A minibinder against a Pseudoalteromonas copper(I)-binding protein

The starting design is a 70-residue minibinder, a short strand followed by three helices, that sits against the strands and loops of a copper(I)-binding protein from Pseudoalteromonas. All structures and binding outcomes here are computed, and none comes from an experiment.

Target sequence: MKFIALCLTFFIFNINSALAHTLIIDAQVRAFIPGTSSSVAYFTLENDTKDMRTLVGAEIKGVGRVEIHQHEFIDGMMKMSQLTMLDIAPFSQIKFRPGGLHLMLFEPTKLIKAGETTILKLHFFKGESISIQANIVKLGQE

Starting design: MEFKIPKTLYEAFEEAIKEFKNVEEVVKFVNDLADELVKKFGLNKKQRKDAKYAKQYMLQALLDEFVEKQ

Modelled complex:
Amino acid sequence: MKFIALCLTFFIFNINSALAHTLIIDAQVRAFIPGTSSSVAYFTLENDTKDMRTLVGAEIKGVGRVEIHQHEFIDGMMKMSQLTMLDIAPFSQIKFRPGGLHLMLFEPTKLIKAGETTILKLHFFKGESISIQANIVKLGQE
Amino acid sequence: MEFKIPKTLYEAFEEAIKEFKNVEEVVKFVNDLADELVKKFGLNKKQRKDAKYAKQYMLQALLDEFVEKQ
């Protein structure tokens, strides 16, 4: 009885720990359109932890420079800006999507071909980096 | 790094691309506009770099709008 109760208590703690993580969901990288020198990536970033996570950088294999950007309408202006950091509140998600947050991709170092995959890596302030395989897609298939 | 234009000017660009038949026309429109600004105003090296960034921001925004409106 006491041993079973101890095992159940330990199991409950492990279940809670297994649910505390940060995830990249539905990562899609737009292939560079002919005649352009930039592209974008979209995904959902889920912080399923009790701690704030601060995104500070990104990398995409085959892309020379990746920047975190925001598109917003404010004070009668269209504003497009680079962010050096982005906070994700505890138990929250942030969507990178058209008209809002996105990764801007510059200086491809190889052909970024639709229908193939690449690696998206996100860097966090005082935290581990996370990586996921991302699909390379054509405009409109995100 | 930051780029701003009046919302009314951006909305005029959105309206203009509604008449376009494909993505290639949107790309040409943005590239031609940027080239005309560089030529007309005789931009120096720094200003041309800033204009290149502004073009890239505008292009991706208008491409997203064009596809959404399809």

The binder's strand pairs backbone to backbone with target Met78, Met80 and Gln82. Its first helix touches target Phe73, its second meets the loop around target Gly35, and its third lies across target His69, Met104 and Phe106, reaching Arg30 and Leu139. Each variant is made from, and compared with, the incumbent, the best design so far. Substitutions always refer to the binder.

We begin with p.Ile5Val + p.Leu59Lys. Ile5 makes a backbone hydrogen bond to target Met78, and Leu59 rests on target Thr36. The variant is a far poorer predicted binder and is dropped. Both contacts survive, but binder Val23 loses target Ile33. A charge at 59 may be costly, though this pair cannot show that.

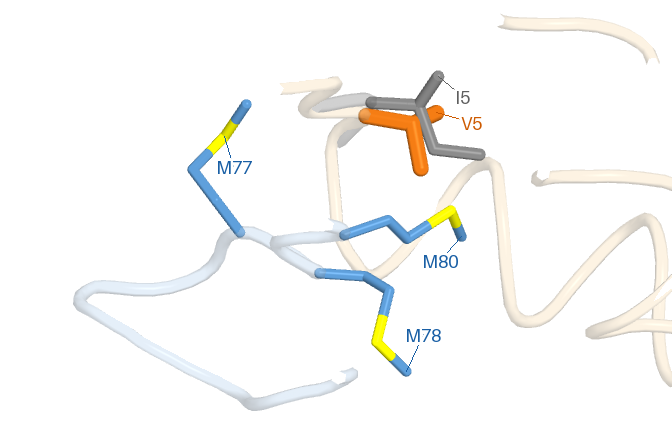
p.Ile5Val beside target Met77, Met78 and Met80, with the old side chain gray, the new one orange and target residues blue. Each close-up shows one of several predicted models, with close polar atoms joined by dashes; the text counts only contacts that most of the models share.

In p.Lys7Asp, the original lysine touches target Phe73, Gly76 and Met77. Predicted affinity decreases, so Lys7 stays. Aspartate keeps those contacts and adds hydrogen bonds to the backbone of target Met77 and Met78, which perhaps fail to repay the cost of stripping water from a carboxylate.

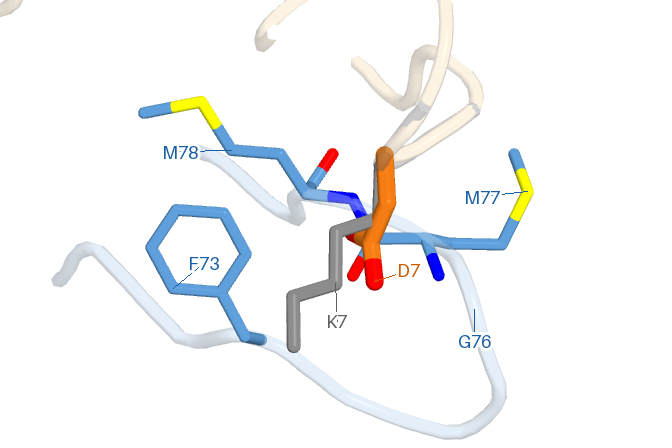
p.Lys7Asp with target Phe73, Gly76, Met77 and Met78.

Next is p.Phe3Ile + p.Lys4Tyr, where Phe3 lies against target Met80 and Lys4 against target Lys79. This is a better predicted binder and becomes the incumbent. Ile3 holds Met80, while Tyr4 spans target Met77 and Lys79. Isoleucine suits a strand, and tyrosine removes a pairing of like charges; either could account for the gain.

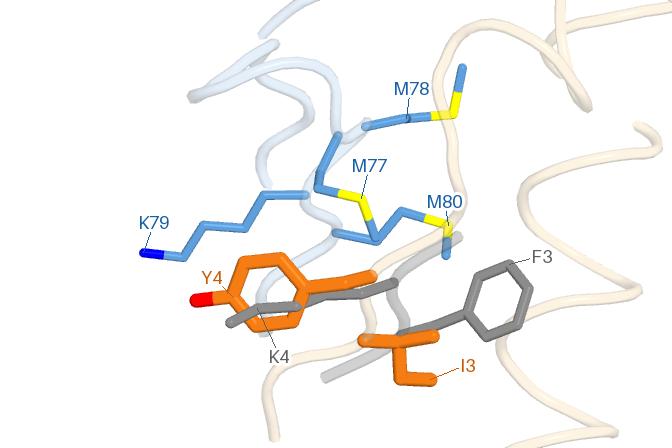
p.Phe3Ile + p.Lys4Tyr with target Met77, Met78, Lys79 and Met80.

The substitution p.Gln56His replaces a hydrogen-bond partner of target Ser37 and Ser38. The result is expected to be a stronger binder and is carried forward. Histidine keeps the Ser38 bond and also leans on target Met104 and Phe106. Its polar ring plausibly suits this border between serines and hydrophobic side chains.

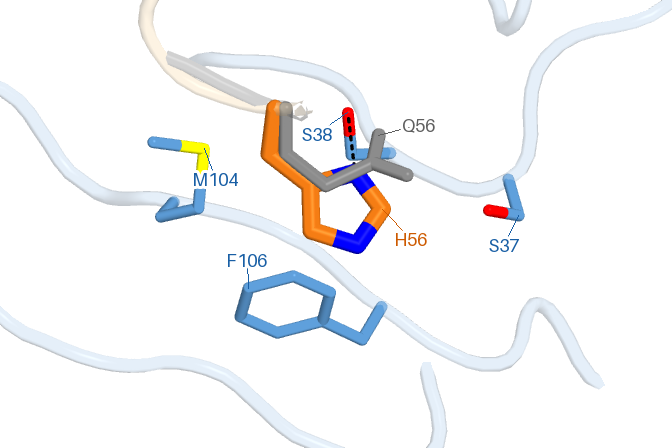
p.Gln56His with target Ser37, Ser38, Met104 and Phe106.

With p.Lys7Ile + p.Tyr53His, we change the lysine beside target Phe73 and Gly76, and a tyrosine that bonds to target Arg65 and Glu67 while touching His69 and Phe106. The variant is inferior by the score and is set aside. Ile7 keeps the lysine's contacts, but His53 finds no lasting partner, making the lost tyrosine the likelier cause.

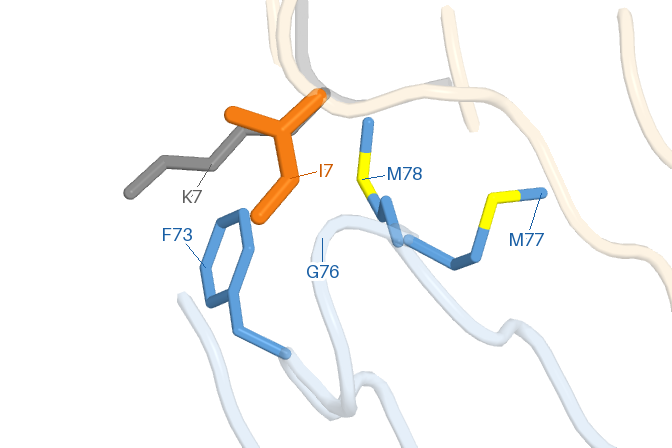
p.Lys7Ile with target Phe73, Gly76, Met77 and Met78.

Asp64 forms a salt bridge with target Arg30, close to target Glu142, and p.Asp64Glu lengthens it. Predicted affinity is essentially unchanged, so Asp64 remains. Glutamate keeps the bridge and reaches target Tyr42 and Pro98, suggesting that either acid serves.

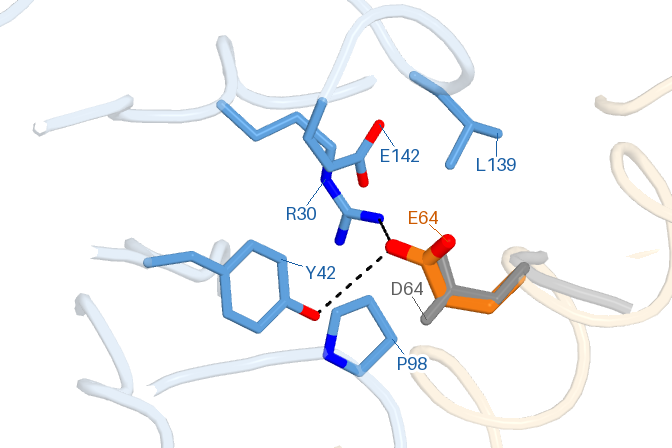
p.Asp64Glu with target Arg30, Tyr42, Pro98, Leu139 and Glu142.

The pair p.Lys7Arg + p.Tyr53Asp revisits the lysine near target Phe73 and the tyrosine bonded to target Arg65 and Glu67. It is a poorer predicted binder, and the incumbent stands. Arg7 sits much as lysine does, whereas Asp53 has no stable contact. Again the shorter residue at 53 probably cannot reach its partners.

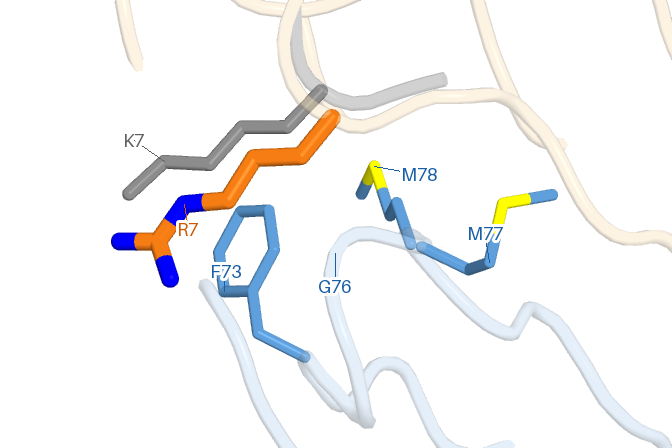
p.Lys7Arg with target Phe73, Gly76, Met77 and Met78.

Now p.Ile5Val comes alone, at a residue bonded to the backbone of target Met78 and touching Met80. It is level with the incumbent by the score and is not kept. Valine preserves both contacts. Although the background has changed, this points to p.Leu59Lys as the source of the earlier large loss.

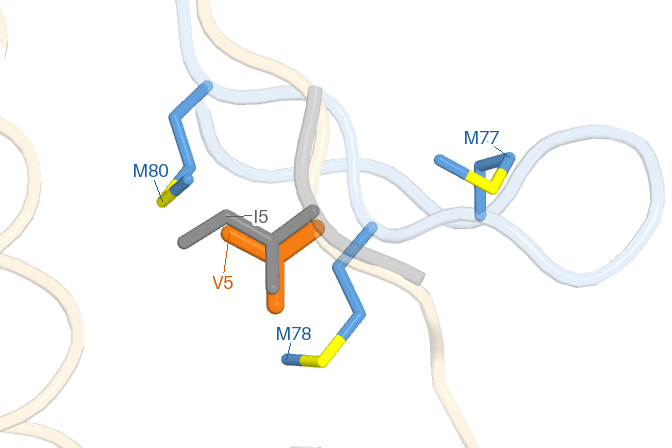
p.Ile5Val with target Met77, Met78 and Met80.

In p.Glu2Tyr + p.Gln60Ile, Glu2 starts with a salt bridge to target Lys79, and Gln60 with hydrogen bonds to target Arg30 and the Ser38 backbone. Predicted affinity barely moves, and neither substitution is retained. Tyr2 lies on target Lys79 and Ser81, and Ile60 on Val40 and Met104. Packing may compensate for the lost polar bonds.

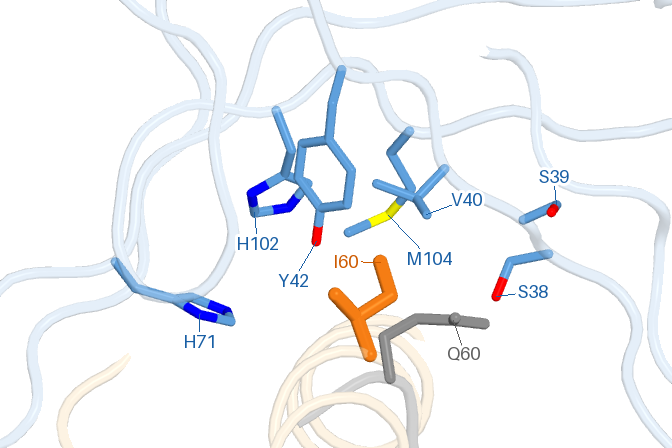
p.Gln60Ile with target Ser38, Ser39, Val40, Tyr42, His71, His102 and Met104.

At the amino terminus, p.Met1Phe alters a residue that touches target Gln82 and bonds to its backbone. We expect a weaker binder, so Met1 stays. Phenylalanine keeps the bond and adds target His69, Met80 and Ser81; these contacts do not explain the decline.

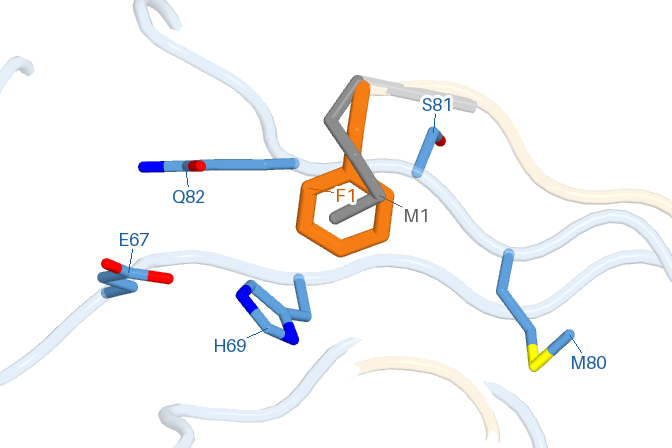
p.Met1Phe with target Glu67, His69, Met80, Ser81 and Gln82.

Then comes p.Tyr57Arg + p.Asp64Glu. Tyr57 nestles among target His69, Met80, His102 and Met104, and Asp64 pairs with target Arg30. Predicted affinity decreases, and the variant is discarded. Glu64 keeps the bridge, but Arg57 loses His102 and Met104. Since p.Asp64Glu alone is neutral, the likely problem is a charge among methionines and histidines.

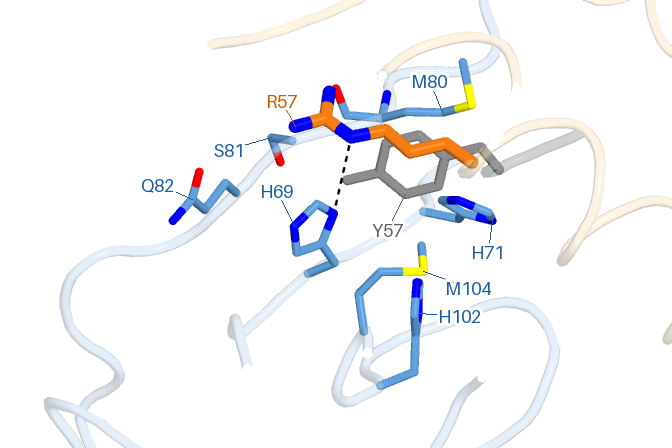
p.Tyr57Arg with target His69, His71, Met80, Ser81, Gln82, His102 and Met104.

The substitution p.Val67Ala trims a side chain resting on target Leu139. The two designs are comparable predicted binders, and Val67 is retained. Alanine still touches Leu139, so the extra bulk appears dispensable.

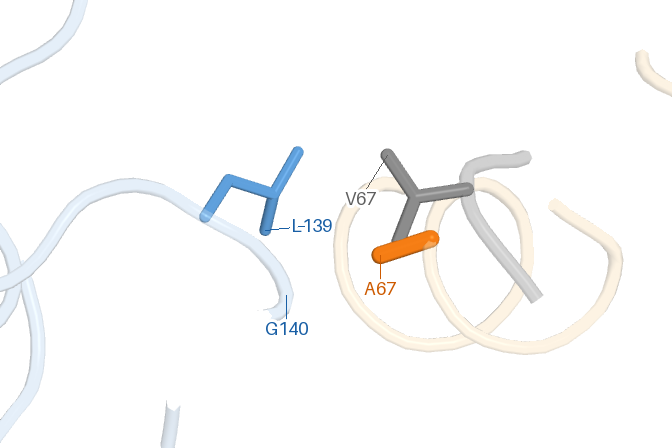
p.Val67Ala with target Leu139 and Gly140.

Three substitutions come together in p.Tyr4Ile + p.Tyr53Phe + p.Leu63Tyr. Tyr4 covers target Met77 and Lys79, Tyr53 bonds to target Arg65 and Glu67, and Leu63 contacts target Ile33 and Leu139. The variant is far inferior by the score and is abandoned. Its placement on the target is too uncertain to read contacts from. Losing the hydroxyl at 53 or crowding at 63 could matter, but none of the three can be singled out.

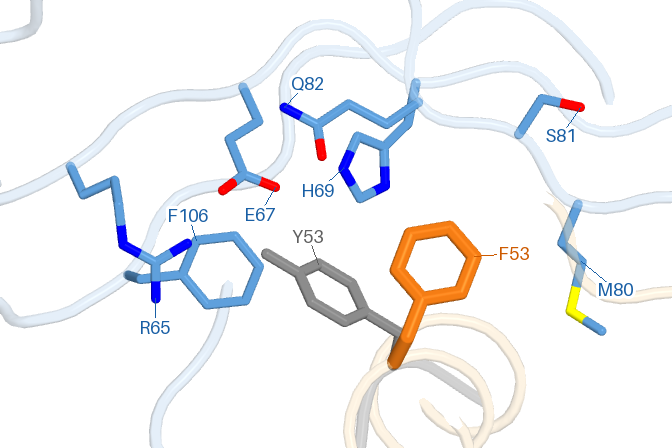
p.Tyr53Phe with target Arg65, Glu67, His69, Met80, Ser81, Gln82 and Phe106.

With p.Glu2Asn, we neutralize the salt-bridge partner of target Lys79. Predicted affinity holds about steady, and Glu2 stays. Asparagine still touches Lys79 and bonds to target Ser81, so the bridge seems optional.

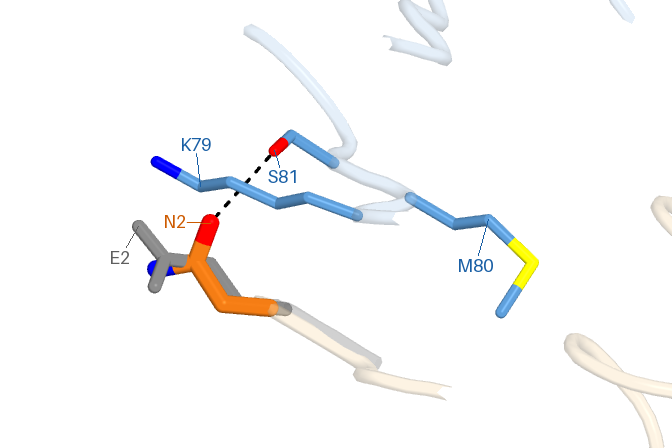
p.Glu2Asn with target Lys79, Met80 and Ser81.

Another combination is p.Lys7Gln + p.His56Asp + p.Tyr57Met. Lys7 touches target Phe73 and Gly76, His56 spans the target's serines, Met104 and Phe106, and Tyr57 sits against target His69, Met80, His102 and Met104. This variant is superior by the score and becomes the incumbent. Gln7 adds target Met77, Asp56 bonds to Ser37, and Met57 touches only His69 and Met80, while binder Tyr53 trades its Arg65 bond for one to His69. A flexible methionine may let its neighbors settle better, but the credit belongs to the set.

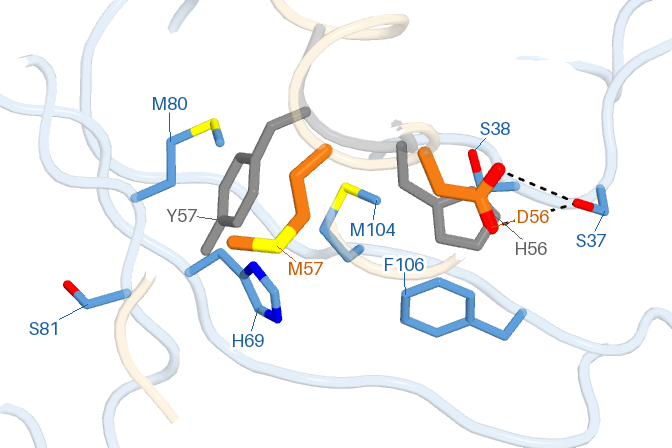
p.Tyr57Met and p.His56Asp with target Ser37, Ser38, His69, Met80, Ser81, Met104 and Phe106.

In p.Gln7Lys + p.Ala54Val + p.Met57Trp, Gln7 starts against target Phe73, Gly76 and Met77, Ala54 just grazes target Met80, and Met57 meets His69 and Met80. The variant is expected to be a weaker binder and is not adopted. Lys7 loses Met77, Val54 makes no persistent contact, and Trp57 extends to target Ser81 and Gln82. Binder Tyr53 no longer packs against His69, so crowding is possible, though the effects cannot be separated.

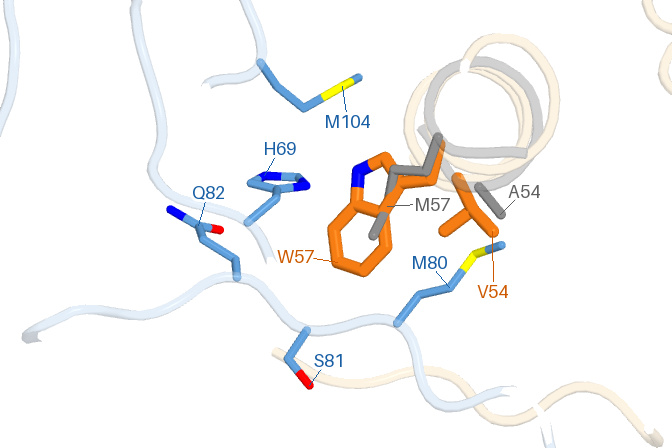
p.Met57Trp and p.Ala54Val with target His69, Met80, Ser81, Gln82 and Met104.

The best design overall carries p.Phe3Ile + p.Lys4Tyr + p.Lys7Gln + p.Gln56Asp + p.Tyr57Met relative to the start. It is a far better predicted binder, with a confidently modelled interface.

Final design: MEIYIPQTLYEAFEEAIKEFKNVEEVVKFVNDLADELVKKFGLNKKQRKDAKYAKDMMLQALLDEFVEKQ

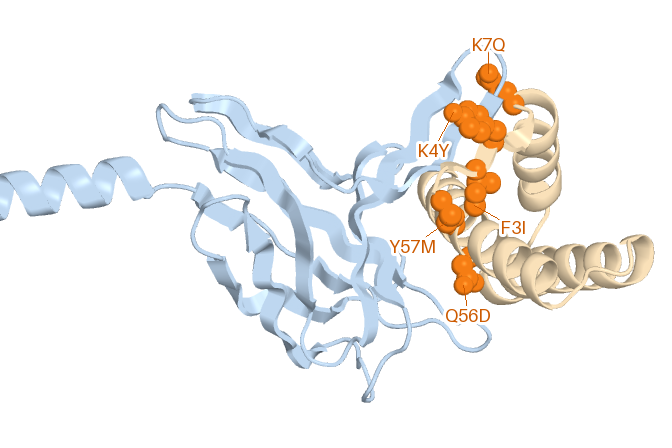
The final complex, target pale blue and binder pale orange, with side chains that differ from the start as orange spheres.

For this target, the predictions favor a binder strand paired with target Met78, Met80 and Gln82, carrying methionine rather than phenylalanine at binder position 1, isoleucine with tyrosine at 3 and 4, and isoleucine or valine at 5. Beside target Phe73, glutamine at 7 belongs to the best combination, while aspartate is disfavored.

On the third helix, they favor tyrosine at 53, reaching target Glu67, His69 and Phe106; every variant replacing it fares worse, although always with other substitutions. Position 56 suits histidine or, alongside Gln7 and Met57, aspartate, each bonding to a target serine. At 57, methionine or tyrosine fits against target His69 and Met80, while arginine and possibly tryptophan are best avoided. Leucines at 59 and 63 are the safer choices, with lysine at 59 especially suspect, and either acid at 64 can meet target Arg30. Positions 2, 60 and 67 look more tolerant, and extra contacts alone do not ensure stronger predicted binding.